# Fitting a minibinder to a CGGC domain-containing protein

The site posed a mixed chemical problem. Aromatic side chains lay beside an exposed strand edge, with acidic and basic groups nearby, so a binder had to cover oily surface while accommodating backbone hydrogen bonds and charges. The target was a CGGC domain-containing protein from unclassified Chloroflexota, possibly a single domain of it. Nothing was measured in a lab: every structure and effect here was computed.

Target sequence: MVKIGIIRCYENSERCAGWNCFPAMANRTGKFEGYDKIEIVGFDTCGGCGHGKADKIVKNAKKLKQHGAEVIHLGNCIVGDCPSRDIYIKELKKRVKLPIIERTHGGPTPEQMAAYRAAEEAKKAKAAAARKARRERAKAGK

Starting binder, 63 residues: GSYEYASKRIRRKVRRIIRALKKGKPVRVVVKSQEELMYLFYQLQKHGLLNSDNELRIVLDIN

Folding the sequences together gives this model.
Amino acid sequence: MVKIGIIRCYENSERCAGWNCFPAMANRTGKFEGYDKIEIVGFDTCGGCGHGKADKIVKNAKKLKQHGAEVIHLGNCIVGDCPSRDIYIKELKKRVKLPIIERTHGGPTPEQMAAYRAAEEAKKAKAAAARKARRERAKAGK
Amino acid sequence: GSYEYASKRIRRKVRRIIRALKKGKPVRVVVKSQEELMYLFYQLQKHGLLNSDNELRIVLDIN
């Protein structure tokens, strides 16, 4: 069982109930792929925008560690959209001493993308073969 | 959205969790479906309870 903490963007938390993070945890997809069983020990925010220091997000992450988090996932809203993301990631790794995983949900792995592309290519080849077979039948039925 | 609605059983369970957290009590819950998980987090956010000050542990027993 993996004990995880989640930290997301403060501003986004007013609009998002974790619509993609929680299905990803439930289904072990995205950055939760490979986890067997999950215990969520906390879910918090970066603490707010507009300051040059990461003290709030580090304080929140330390509370998650105190609650037993073994790993902390940063939401896609931080990693993808926050201007302070690099500072947050650097300070969290330095000051919290837990694995910090960038993102929660957030699209397929390279392996999943390769499988998706192969399936799309096979679908196109099947469709092309079907069109060719129709043309050949039409010629033969003249 | 679909997160706003849940079965009567899920609504009662989540209501008890929210009441306990508002009293400052630690809560540990086993969640057995994605529907239950999403409703729980929607209600926690609505009540301002998605923060590390709460002692809430959620075991995902979702296959």
């Amino acid at each position: 069982m993996v004990k995880i903490g989640i930290i997301r963007c403060y501003e986004n938390s007013e609009r998002c109930a974790g619509w993609n993070c929680f299905p990803a945890m439930a289904n072990r997809t995205g950055k939760f792929e490979g986890y067997d069983k999950i215990e969520i020990v906390g879910f918090d925010t970066c603490g707010g925008c507009g300051h040059g220091k990461a003290d709030k997000i580090v304080k929140n992450a330390k509370k998650l560690k105190q609650h037993g988090a073994e790993v902390i996932h940063l939401g896609n809203c931080i990693v993808g959209d926050c201007p302070s993301r690099d500072i947050y990631i650097k300070e969290l790794k330095k000051r919290v001493k837990l694995p910090i995983i960038e993102r929660t949900h957030g699209g397929p792995t390279p392996e999943q993308m390769a499988a998706y592309r192969a399936a799309e290519e096979a679908k196109k080849a099947k469709a092309a073969a079907a069109r060719k077979a129709r043309r050949e039948r039409a010629k033969a039925g003249k | 959205g679909s997160y706003e609605y849940a079965s009567k059983r899920i609504r009662r369970k989540v209501r008890r969790i929210i009441r306990a957290l508002k009293k400052g009590k630690p809560v540990r819950v086993v969640v057995k479906s994605q529907e239950e998980l999403m409703y729980l987090f929607y209600q926690l956010q609505k009540h301002g309870l998605l923060n590390s000050d709460n002692e809430l542990r959620i075991v995902l027993d979702i296959n």

Each variant made one or more swaps in the baseline, the best binder up to that point.

## 1. Position 53

The first swap was D to E at position 53, a loop residue that formed a salt bridge with target K63. Introducing it left predicted binding essentially intact. E53 kept the bridge and also lay against the lysine, suggesting that either acid could reach. The baseline stayed.

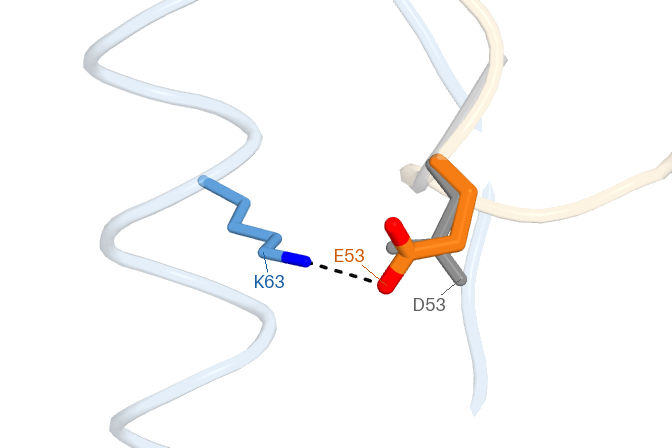
D to E at position 53 beside target K63, with the old side chain gray, the new one orange and target residues blue. In every panel, a dashed line is a polar contact in that particular model; the description keeps to bonds found in a majority of the models.

## 2. Position 55

E to D at position 55 shortened a second-strand residue resting on target H67. Modelled binding afterward was about the same. D55 still reached the histidine, so the extra carbon seemed dispensable. E55 was retained.

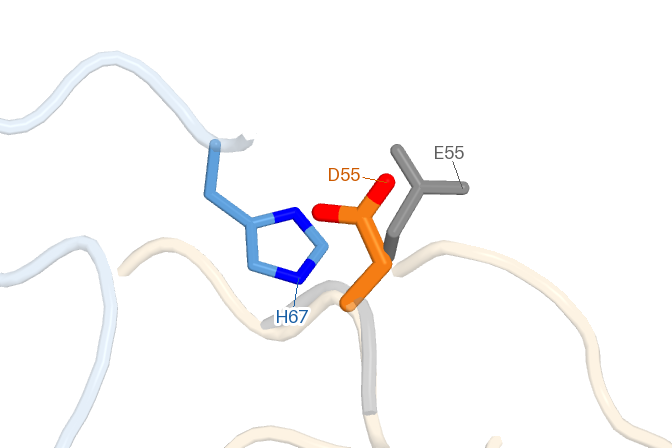
E to D at position 55, with target H67.

## 3. Positions 3, 38, 50 and 54

This variant combined Y to D at position 3, M to S at 38, L to A at 50 and N to D at 54. Y3 had touched target W19, M38 had covered target W19, F22 and P23, and L50 had met target F43. N54 only grazed target H67.

There was reason to expect much weaker binding, and the variant was dropped. No reliable complex emerged. Stripping cover from the target's aromatic rings was a plausible cause, though no single swap could be blamed.

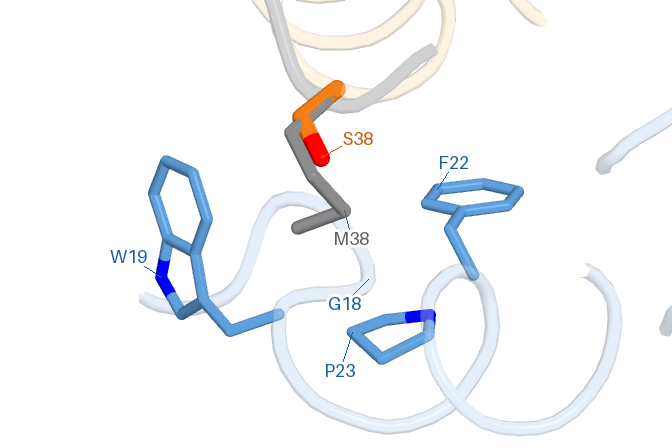
M to S at position 38, with target W19, F22 and P23.

## 4. Positions 37, 41, 56 and 60

The swaps were L to Y at position 37, F to M at 41, L to I at 56 and L to Y at 60. L37 and F41, in the second helix, both leaned on target F22, with F41 also reaching target I40 and F43. L56 skimmed the target strand, while L60 nestled against target M25, I38 and I40.

All told, this variant was predicted to bind far more weakly and was discarded. Its placement was uncertain. The tyrosines may have crowded spaces suited to leucine, but their effects were not separated from the others.

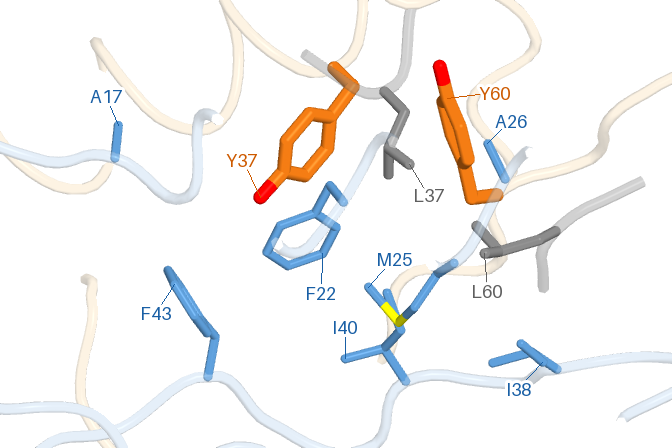
L to Y at positions 60 and 37, with target F22, M25, I38 and I40.

## 5. Positions 28, 45, 57 and 59

Here the swaps were R to H at position 28, Q to M at 45, R to T at 57 and V to W at 59. Binder R28 had paired with target E39, which R57 and V59 also touched. Q45 had hydrogen-bonded to target R8 and the S13 backbone, and R57 to the target H67 backbone.

Introducing the four sharply lowered predicted binding, so the baseline stood. The model found no dependable arrangement. Losing several polar links together might have explained this, as might the added bulk of tryptophan.

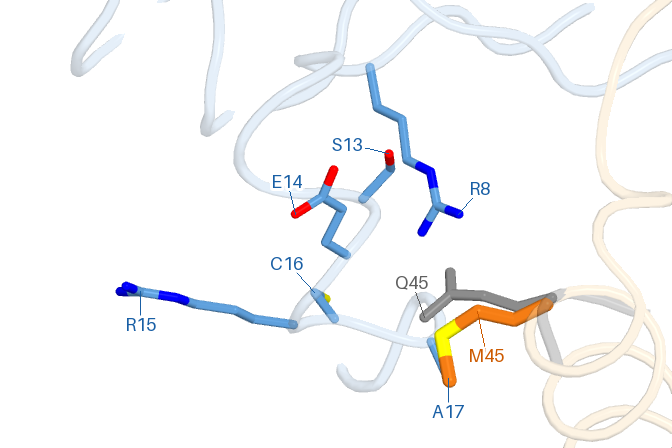
Q to M at position 45, laid onto the baseline pose near target R8, S13 and A17.

## 6. Position 3

Y to I at position 3 replaced a ring lying on target W19. Computed binding was little changed. I3 kept that contact, although binder I58 lost its packing against target I40. An aliphatic group apparently served as well as a ring. Y3 stayed.

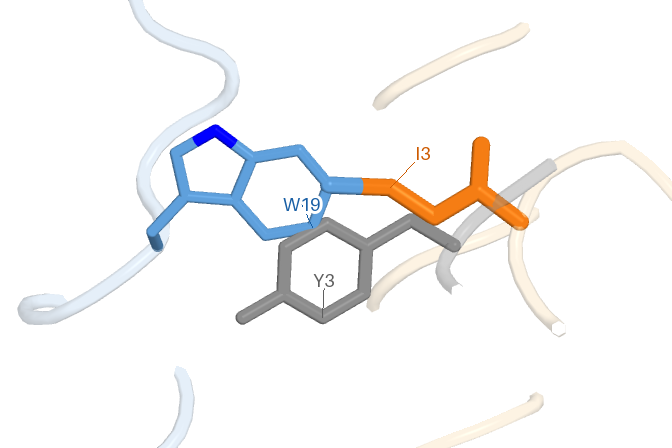
Y to I at position 3, with target W19.

## 7. Position 56

L to K at position 56 changed a strand residue that only brushed target I40, V41 and G42. There was reason to expect binding to be far weaker, and the swap was rejected. No trustworthy pose remained. The sparse original contacts did not explain this; leucine may have supported the binder's own fold, or the charge may have been poorly accommodated.

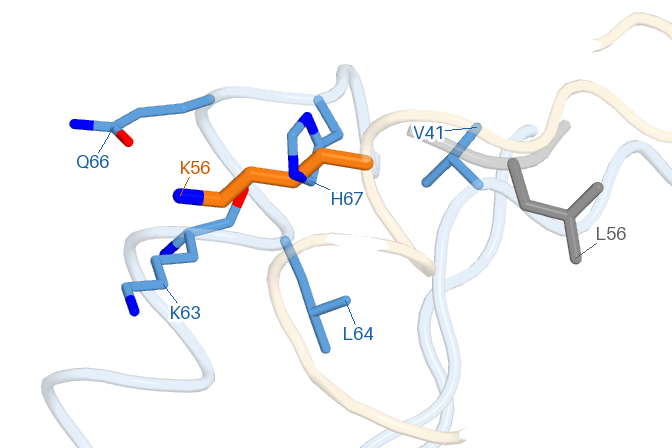
L to K at position 56, laid onto the baseline pose near target V41, K63 and H67.

## 8. Position 50

L to F at position 50 enlarged a loop residue touching target F43. Overall, the variant was predicted to bind about as before. F50 additionally reached target R8 and F22, while binder Q34 lost contact with target A26. There seemed to be room for a ring, but no clear reward, and the baseline held.

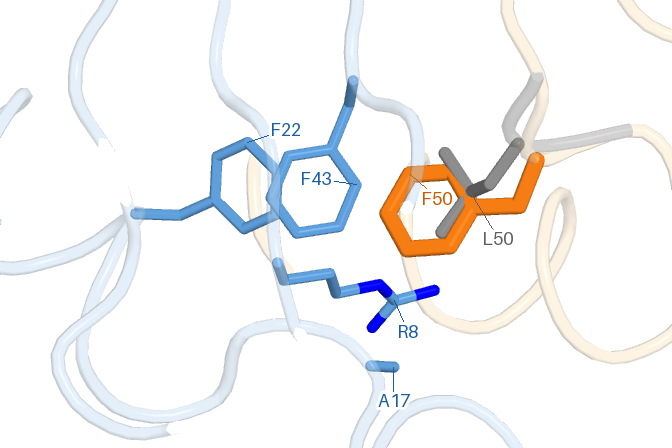
L to F at position 50, with target R8, F22 and F43.

## 9. Positions 34, 50, 51 and 52

This variant carried Q to L at position 34, L to W at 50, N to H at 51 and S to G at 52. Q34 had touched target P23 and A26 and hydrogen-bonded to target N27. L50 met target F43, N51 grazed target F43 and D44, and S52 hydrogen-bonded to target D44 and H67.

Introducing these swaps raised predicted binding, and the variant became the baseline. L34 rested on target P23, W50 lay against target S13 and T45, and H51 and G52 only skimmed target D44. Binder F41 lost contact with target I40. Better nonpolar coverage or a reshaped loop may have outweighed the lost hydrogen bonds, but credit belonged to the group.

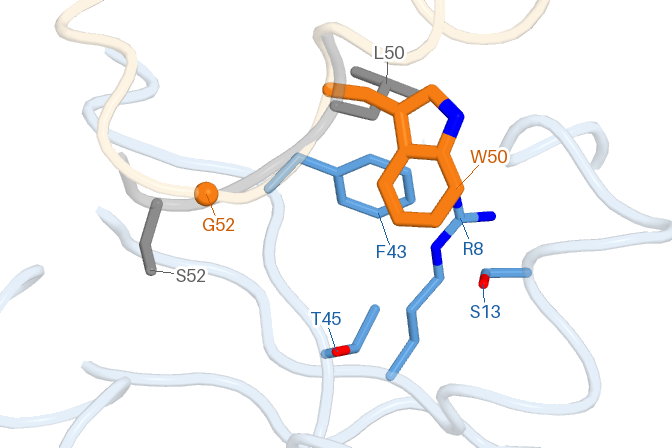
S to G at position 52 and L to W at 50, with the old binder laid onto the new pose near target S13, F43 and T45.

## 10. Position 41

F to A at position 41 removed a ring that touched target F22 and F43. Modelled binding afterward was stronger, and the swap was carried forward. A41 still met target F22, and binder W50 now reached it too. The smaller side chain probably freed room for the tryptophan, so the benefit may have depended on that neighbor.

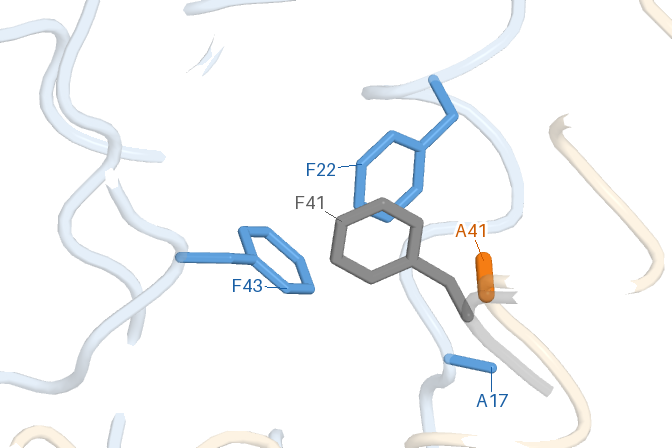
F to A at position 41, with target F22 and F43.

## 11. Positions 28, 41, 45 and 58

The swaps were R to Q at position 28, A to V at 41, Q to E at 45 and I to P at 58. Binder R28 had bridged to target E39, A41 touched target F22, and Q45 bonded to target R8 and S13. I58 packed against target I40 and shared a backbone hydrogen bond with it.

There was reason to expect far weaker binding, and the variant was set aside. It had no convincing docked position. Proline lacks a backbone NH and could have disrupted strand pairing, though the other swaps remained suspects.

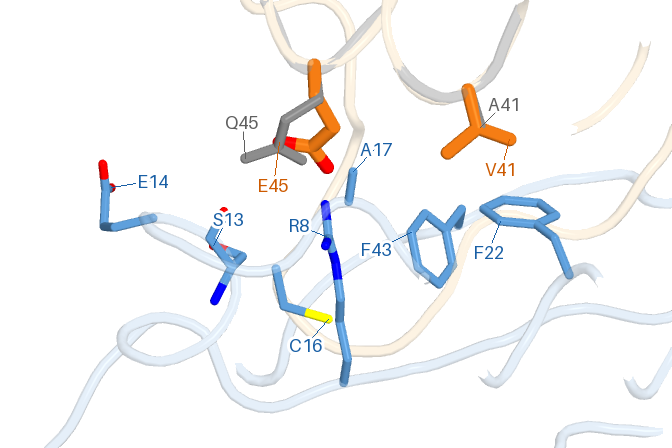
Q to E at position 45 and A to V at 41, laid onto the baseline pose near target R8, S13 and F22.

## 12. Position 4

E to K at position 4 reversed the charge of a loop residue with no persistent target contact. All told, the variant was predicted to bind more strongly, and it became the baseline. K4 made no lasting contact either, but the binder's G52 backbone gained hydrogen bonds to target D44 and H67. Any effect was presumably indirect, as local contacts did not explain it.

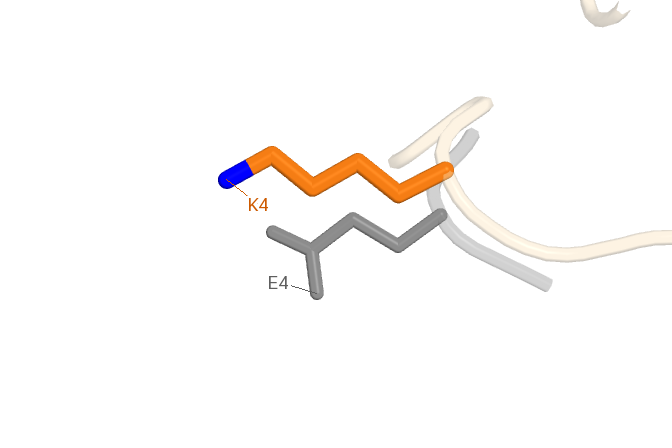
E to K at position 4, with no target residue near enough to draw.

## 13. Position 50

W to M at position 50 replaced a ring that by now lay on target F22 and F43. Introducing methionine left predicted binding roughly intact. M50 kept both contacts and added target A17, while hydrogen bonds from binder Q45 and G52 were lost or redirected. A flexible hydrophobe seemed able to cover the same patch. W50 stayed.

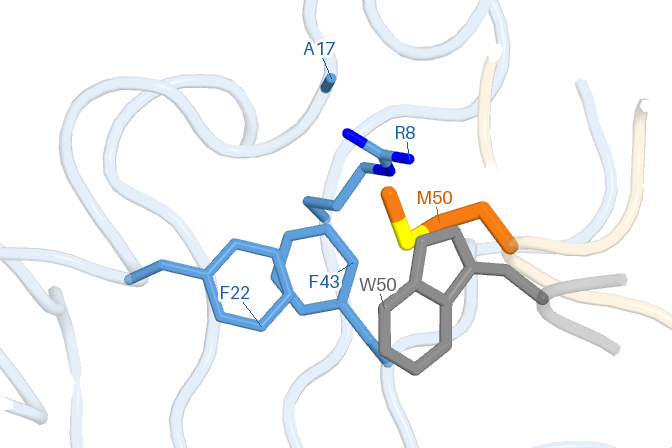
W to M at position 50, with target A17, F22 and F43.

## 14. Position 59

V to F at position 59 enlarged a strand residue touching target M1 and E39. Computed binding afterward was much the same. F59 kept target M1 and traded E39 for K37, while binder M38 lost target F22. The ring apparently just redistributed contacts and was not adopted.

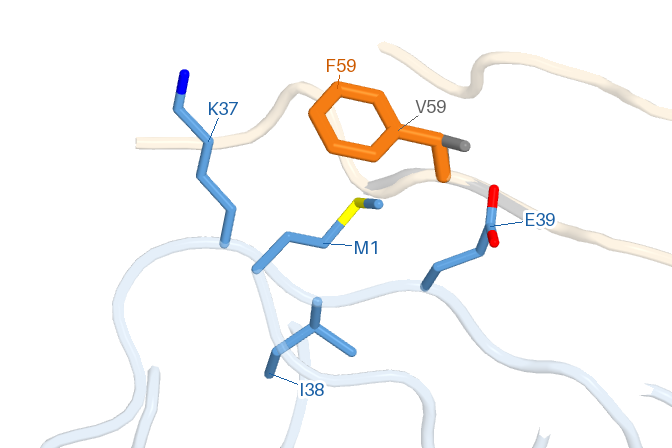
V to F at position 59, with target M1, K37 and E39.

## 15. Position 4

K to R at position 4 altered a residue still without steady target contacts. There was reason to expect binding to be neither stronger nor weaker. R4 also stayed clear of the target, consistent with charge mattering more than shape here. K4 was kept.

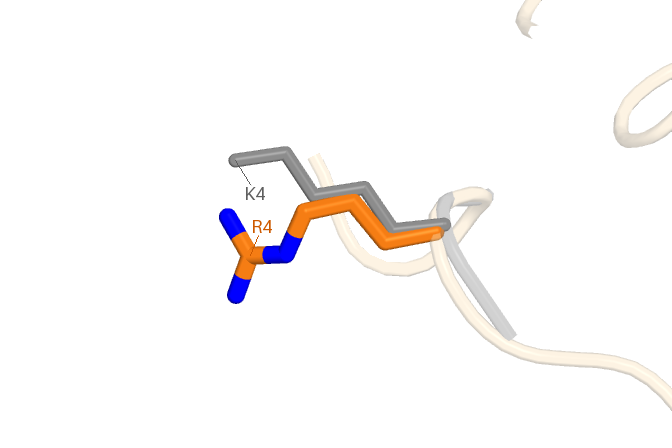
K to R at position 4, with no target residue within drawing range.

## 16. Position 60

L to A at position 60 trimmed the side chain seated against target M25, I38 and I40. On balance, the variant was predicted to bind more weakly and was not kept. A60 preserved the backbone hydrogen bond with target I38 but lost all that packing, and binder G52 lost its bond to target D44. Alanine probably left the hydrophobic patch underfilled.

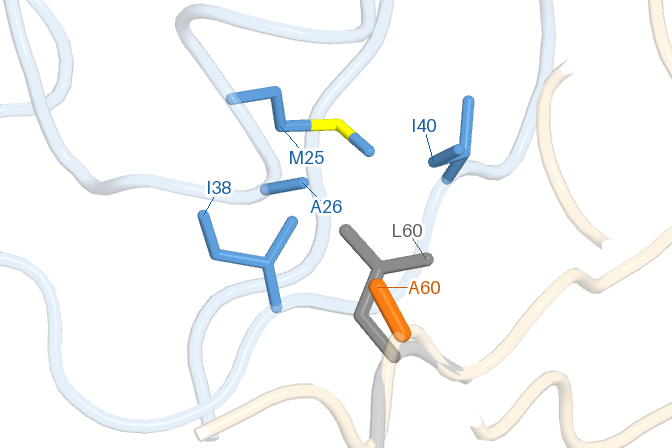
L to A at position 60, with target M25, I38 and I40.

## 17. Position 57

R to L at position 57 changed a residue that touched target E39 and H67, bonded to the H67 backbone and sat near the like-charged target K3. Introducing leucine left predicted binding about level. L57 touched only target E39. Binder R28 lost its salt bridge, and Q45 gained a bond to the target C16 backbone. Relief from repulsion may have offset the losses. R57 remained.

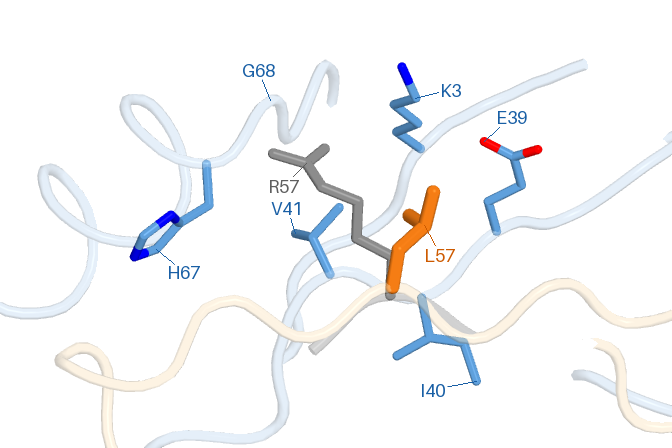
R to L at position 57, with target K3, E39 and H67.

## 18. Position 58

I to H at position 58 changed the residue that paired with and packed against target I40. Modelled binding afterward was far weaker, and the swap was rejected. H58 kept both interactions, so those contacts alone did not explain the drop. Elsewhere, binder Q45 lost target R8, G52 lost target H67 and D53 lost target K63, while Q45 and R57 formed other hydrogen bonds. A polar ring probably fitted this oily spot poorly and shifted the interface.

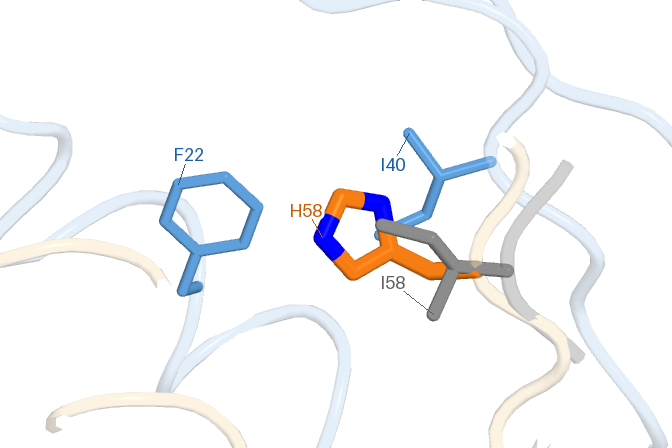
I to H at position 58, with target F22 and I40.

## The resulting design

Variant 12 was the best overall, with a confidently modelled interface and far stronger predicted binding than the start. It carried K4, L34, A41, W50, H51 and G52.

Final binder: GSYKYASKRIRRKVRRIIRALKKGKPVRVVVKSLEELMYLAYQLQKHGLWHGDNELRIVLDIN

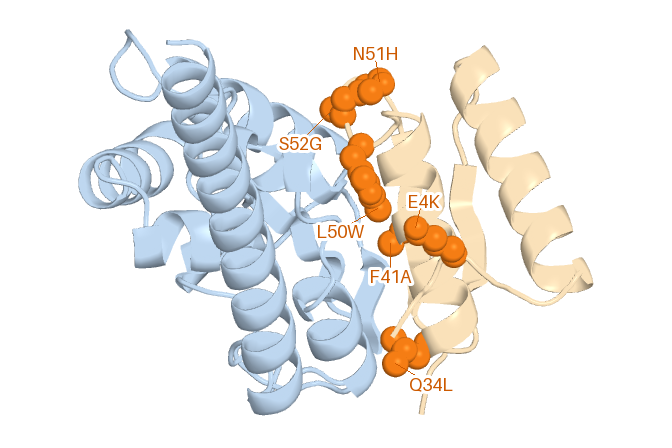
The final complex, with the target pale blue, the binder pale orange and side chains that differ from the start as orange spheres.

## What this target wanted

The predictions favored a binder strand paired with target I38 and I40, carrying aliphatic side chains at positions 58 and 60 and leucine at 56. Beside it, binder L34, L37, M38 and Y42 covered the patch formed by target W19, F22 and P23, although none was tested alone. Small A41 was favored alongside W50, where methionine served about equally well against target F22 and F43.

Around this core, binder Q45, the G52 backbone and an acid at 53 supplied polar links, and a positive residue at 4 was preferred to glutamate. Positions 3, 55, 57 and 59 tolerated the single swaps tried. The predictions argued against lysine at 56, histidine at 58, alanine at 60, and replacing several hydrophobic or polar anchors at once.